Q: The target is the multi-ubiquitin domain-containing protein from Flavobacteriales, possibly one domain of it.

Target sequence: MGKFIFKVNRQKFESVSAIITGKEILEKADLLPVEDYELLIKVNEKGFEPVQLDEEINLKGAGIEGFFAKPYKKLIIYVDDEPVEVDECFLTPNEILTASGKNASGFYLKQISGHREISYKNDREHKVAIKNGLKFSSCKLEPTTVS

Starting minibinder: SQAALEAADARGTAEDNAFFANLDKLLSKAEELSLEQLLELLAMAQRFKEELKARVLRLGYWTRAAKSNHHKFNINIFVLQVTIKQKKKQLAAQ

The predicted pose of the binder on its target:
Amino acid sequence: MGKFIFKVNRQKFESVSAIITGKEILEKADLLPVEDYELLIKVNEKGFEPVQLDEEINLKGAGIEGFFAKPYKKLIIYVDDEPVEVDECFLTPNEILTASGKNASGFYLKQISGHREISYKNDREHKVAIKNGLKFSSCKLEPTTVS
Amino acid sequence: SQAALEAADARGTAEDNAFFANLDKLLSKAEELSLEQLLELLAMAQRFKEELKARVLRLGYWTRAAKSNHHKFNINIFVLQVTIKQKKKQLAAQ
Repeated sequence: MGKFIFKVNRQKFESVSAIITGKEILEKADLLPVEDYELLIKVNEKGFEPVQLDEEINLKGAGIEGFFAKPYKKLIIYVDDEPVEVDECFLTPNEILTASGKNASGFYLKQISGHREISYKNDREHKVAIKNGLKFSSCKLEPTTVS
Repeated sequence: SQAALEAADARGTAEDNAFFANLDKLLSKAEELSLEQLLELLAMAQRFKEELKARVLRLGYWTRAAKSNHHKFNINIFVLQVTIKQKKKQLAAQ
């Protein structure tokens, strides 16, 4: 039982199957709903070609250089209930804070999903897959105690 | 004249196609490019995109080739931005 490595926007992902669809590539990268994203493949020093959602790709195929995903339209996320337009599929919490106008050195980010919160206080470089409607809050960092 | 504008548009399209062919090969080995080289390519792509839009404005309409190349500029600018971000991250980790 092997695993097959592929890249989306130069980040590594794994598949247990050599055959993967465009939809499955986007799902594995957590880019949802898959219809919001254009998926492209680069092969054999050629340009970028679209990958349809139902198109099957053999990851063992020679010359596959990688995949790139781009939102069809700017994505809108919310930081402290304020809309923030972003044009990237992956952003770190620091990058999200900066995009919202906050100084990342003075704040940390929480992600709000229904009744749950995910704190990125100790995971500031986590690459968050950006989807329309994601909700975040900025939180002040406590002053550091000098010892 | 209209004929002169169409000739200028055809020359610009040929230049854009040559740029894409070269960029396609460079991006196949993007890890071999320096940050400075990537930034230069991004600036070139952005400038050529603006020149395409200027040619369309002078011609008065979007040809099929111009629409296609405008889309290709958007894709390549995006890929360059992703590549630059990754390169900066790699350099910061050294």

A: All structures and binding effects discussed here are computed, not measured.

Q: What does I75→N/K85→Y do to the binder?

A: It is expected to reduce affinity. Both sites lie in helix 3. I75 packs against target L40 and F48, while the polar asparagine reaches only L40. K85 forms salt bridges with target E88 and E95 and a hydrogen bond to the F90 backbone; tyrosine only packs against and hydrogen-bonds to E95. Either loss could outweigh the few contacts gained elsewhere.

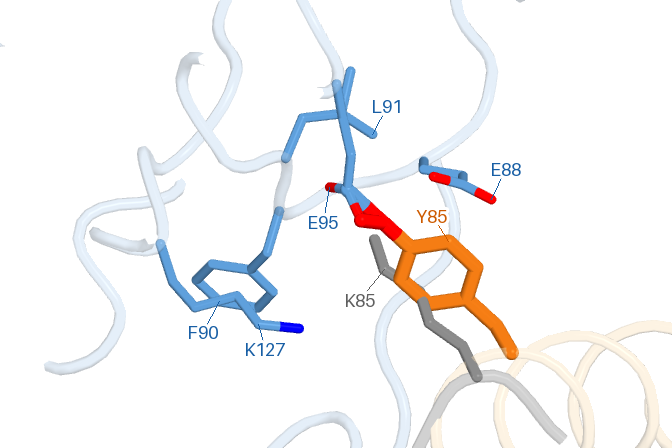
K85→Y near target E88, F90 and E95, with the old side chain gray, the new one orange and target residues blue. Here and below, any dashes link polar atoms that lie close in one sampled model; only those that persist from model to model count as bonds in the text.

Q: How does A30→Q/F78→D fare?

A: It ranks far worse. Loop position 30 only grazes target R10 with either side chain. In helix 3, F78 lies against target A69 and K70; aspartate instead meets F68 and pairs with K70. The binder shifts, and its L27, V82 and K85 lose contacts, suggesting that a salt bridge cannot replace the ring's packing.

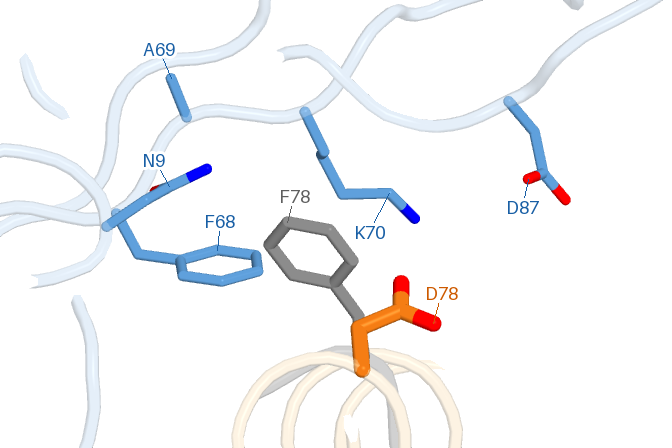
F78→D beside target F68, A69 and K70.

Q: And D24→H/K25→T, in helix 1?

A: This mutant is a better predicted binder and becomes the working design. Histidine keeps the backbone hydrogen bond to target K42 and the contact with K46, and trades aspartate's hydrogen bond to G47 for packing on G47 and F48. Position 25 still only brushes target E45. Binder S28, H71 and N76 also gain contacts. The ring plausibly helps, though neither substitution is tested alone.

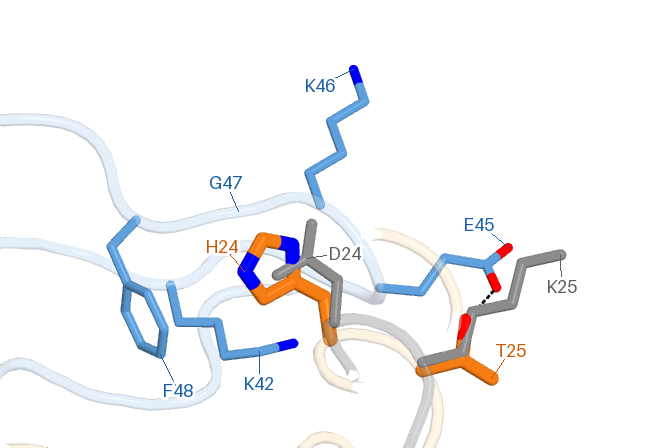
D24→H/K25→T near target K42, E45, K46, G47 and F48.

Q: What comes of L27→M/V79→T?

A: It is computed to be strongly unfavorable, and the binder has no reliable placement. L27 in helix 1 and V79 in helix 3 both rest on target F48, with V79 also touching F68. A more flexible chain at 27 or a hydroxyl at 79 may disrupt this hydrophobic cluster.

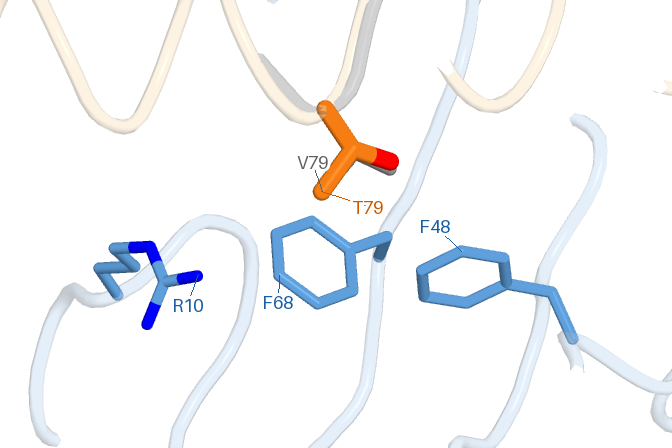
V79→T, overlaid on the earlier design's pose, near target F48 and F68.

Q: What about Q86→H alone?

A: It is expected to enhance affinity, so it joins the working design. Both side chains at this helix 3 site pack against target R10, and binder V82 now also reaches target F68. A flat ring may suit arginine's planar end, although the contacts change little.

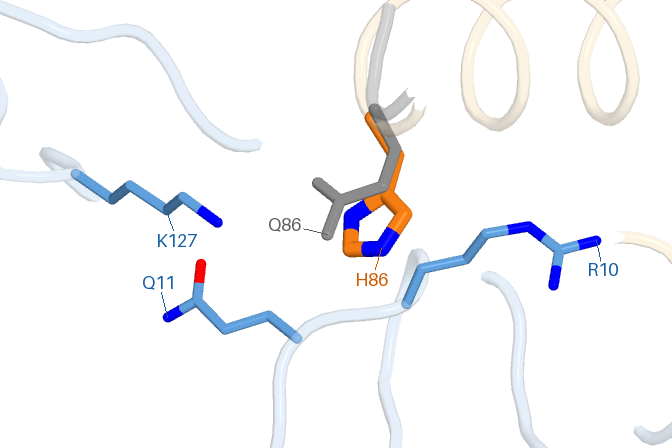
Q86→H beside target R10, Q11 and K127.

Q: How does V79→Q/K85→F compare?

A: It is a much poorer predicted binder, with no dependable docking arrangement. Glutamine brings a polar amide to the site facing target F48 and F68, while phenylalanine removes the charge that pairs with target E88 and E95.

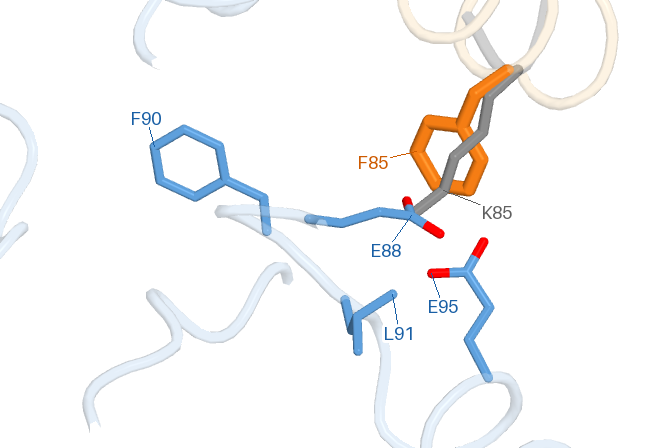
K85→F, overlaid on the earlier design's pose, near target E88, F90 and E95.

Q: And V79→I/K85→F?

A: It ranks worse than the working design. Isoleucine preserves the packing on target F48 and F68, while F85 exchanges lysine's polar bonds for contact with target F90 and K127. The binder shifts, and its N76 leaves target F48. Only position 79 differs from the previous mutant, so isoleucine is better tolerated there than glutamine, probably because it is hydrophobic.

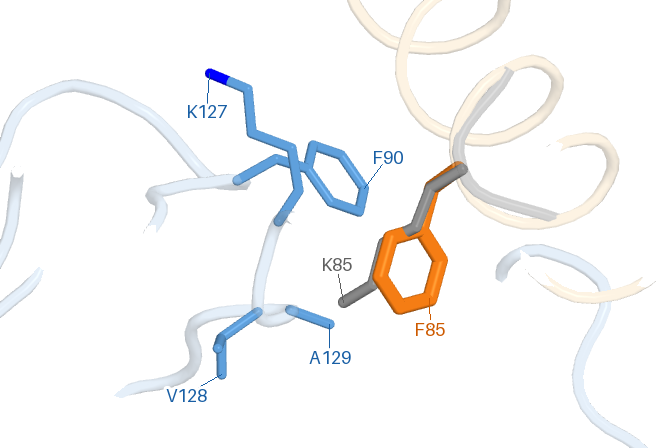
K85→F near target F90, K127 and V128, with the old binder overlaid on the new pose.

Q: What is the effect of I75→K?

A: It is expected to reduce affinity sharply, and the binder can no longer be placed with confidence. This single substitution is enough, presumably because a charged side chain is ill suited to the nonpolar surface of target L40 and F48 that isoleucine covers.

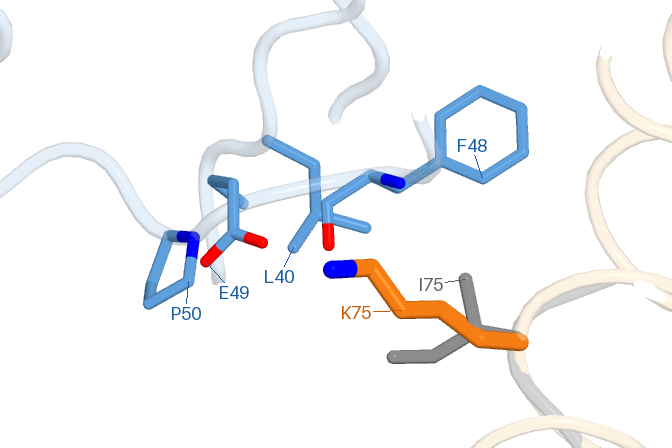
I75→K, overlaid on the earlier design's pose, near target L40 and F48.

Q: Where does L27→D/T83→D stand?

A: It is inferior by the score. D27 still touches target F48 and adds salt bridges to R10 and K42, but it sits near the like-charged E65. In helix 3, threonine's hydrogen bond and packing with target R10 give way to a salt bridge. The new ion pairs may not repay the repulsion and the cost of taking charges out of water.

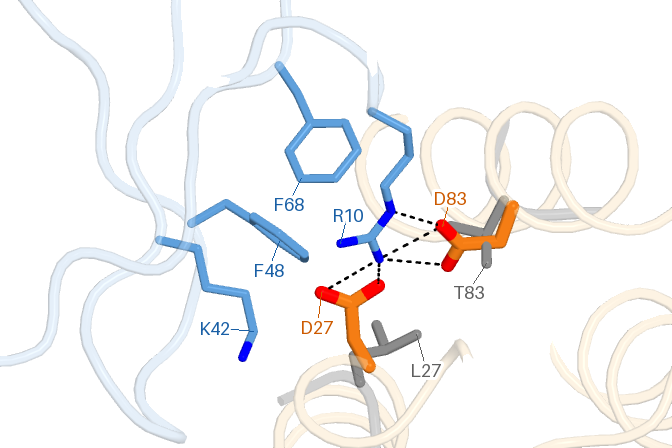
L27→D/T83→D among target R10, K42, F48 and F68.

Q: What happens with V79→Y/H86→Y?

A: The mutant ranks much worse, and no trustworthy complex emerges. Tyrosine may be too bulky for valine's place against target F48 and F68, but the larger ring at 86, where histidine meets target R10, could also contribute.

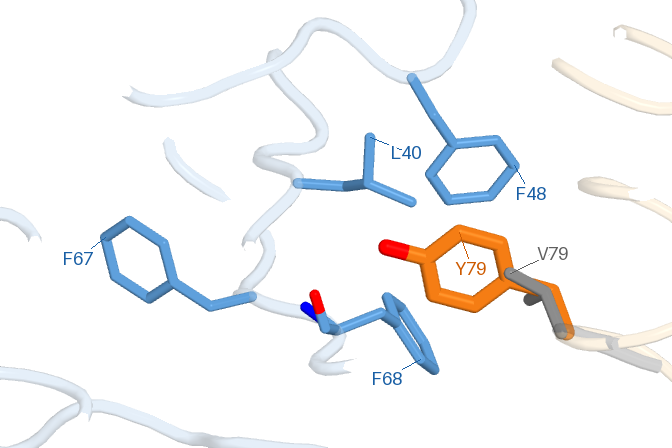
V79→Y, overlaid on the earlier design's pose, near target L40, F48 and F68.

Q: And L27→A/F78→P?

A: This pair is computed to be highly unfavorable, leaving the binding position uncertain. Alanine shortens the side chain that reaches target F48. Proline removes the ring that lies along target A69, K70 and P71 in the working design, and may also distort helix 3.

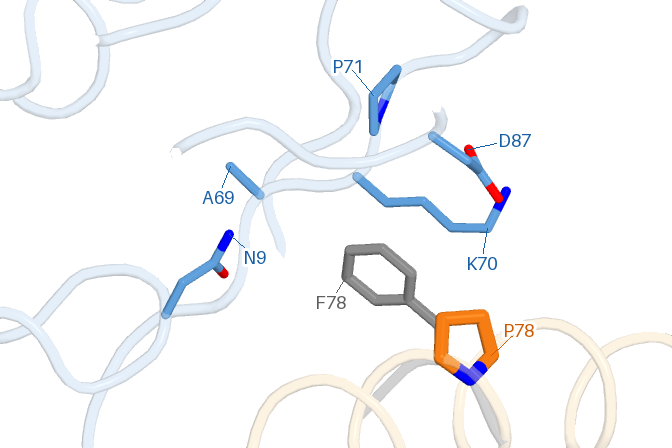
F78→P, overlaid on the earlier design's pose, near target A69, K70 and P71.

Q: What does I75→L/F78→Y give?

A: A poorer predicted binder. Leucine retains the contacts with target L40 and F48. Tyrosine still packs on target A69 and K70 and adds hydrogen bonds to N9 and the A69 backbone, but loses P71. The contacts do not clearly explain the drop; precise shape may matter at either site.

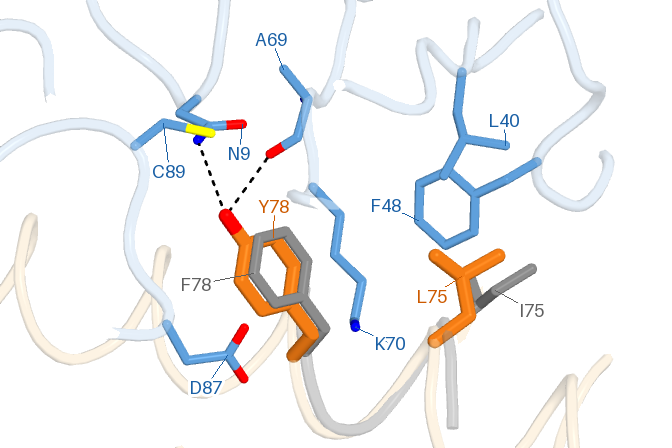
I75→L/F78→Y near target N9, L40, F48, A69 and K70.

Q: How about A30→D/K89→E?

A: It ranks about the same, and the working design stands. D30 packs against target R10 and forms a salt bridge with it. In helix 3, position 89 swaps a salt bridge with target E125 for one with K127, while coming close to the like-charged E95. The gains and costs may cancel.

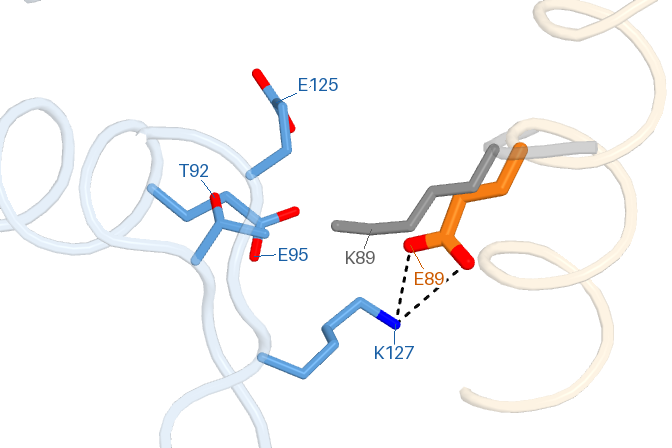
K89→E among target E95, E125 and K127.

Q: What follows from F78→H/K89→R?

A: The pair is expected to reduce affinity. Histidine keeps target K70 and hydrogen-bonds to the A69 backbone, but gives up packing on A69 and P71. Arginine leaves target E125, touches T92 and takes over the bonds to F90 and E95 from binder K85, which gains packing instead. Both the smaller ring and this competition are possible costs.

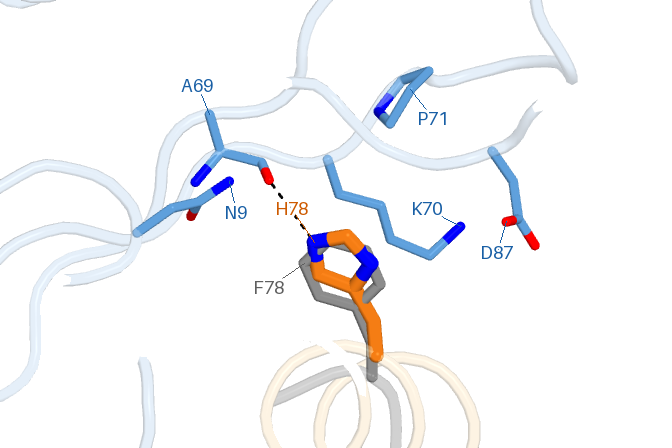
F78→H beside target A69, K70 and P71.

Q: And E15→R/H24→Y?

A: It is superior by the score and becomes the working design. Position 15, in helix 1, has no lasting target contact before or after. Y24 keeps histidine's backbone hydrogen bond to target K42 and its packing on K46, G47 and F48, while binder S28 loses a hydrogen bond to target N44. The larger ring may cover this surface better, but the contacts do not show why the pair helps.

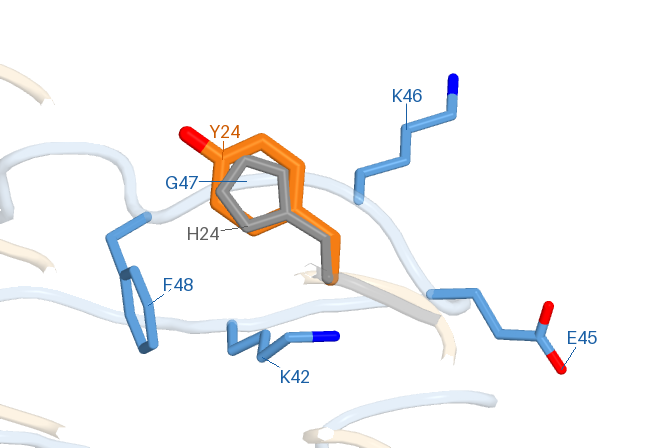
H24→Y beside target K42, K46, G47 and F48.

Q: Which design is best overall?

A: That one, which carries E15→R/D24→Y/K25→T/Q86→H relative to the start. It is a far better predicted binder than the starting design, and its interface is modelled with confidence.

Final sequence: SQAALEAADARGTARDNAFFANLYTLLSKAEELSLEQLLELLAMAQRFKEELKARVLRLGYWTRAAKSNHHKFNINIFVLQVTIKHKKKQLAAQ

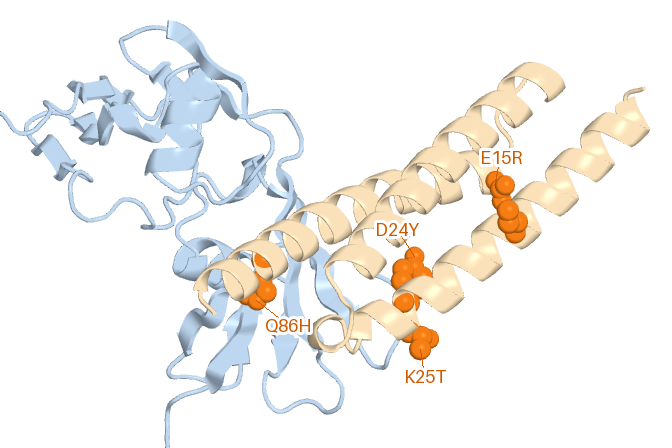
The final complex, with the target pale blue, the binder pale orange and side chains that differ from the start as orange spheres.

Q: What does this target want from a binder?

A: The predictions favor a hydrophobic core around target L40, F48 and F68, supplied by binder L27, I75 and V79, with phenylalanine at 78 along target A69, K70 and P71. They also favor rings at binder 24, over target K46, G47 and F48, and at 86, where histidine meets target R10.

Polar contacts complete the favored interface: binder S28 with target K42 and E65, binder T83 with target R10, and binder K85 with target E88, E95 and the F90 backbone. Binder positions 30 and 89 appear more tolerant, at least when made acidic together.

The predictions argue against charge at binder 75 and, less directly because those substitutions come in pairs, against polar or bulky residues at 79 and replacing L27, F78 or K85. Extra salt bridges or hydrogen bonds do not appear to compensate for disturbing the core.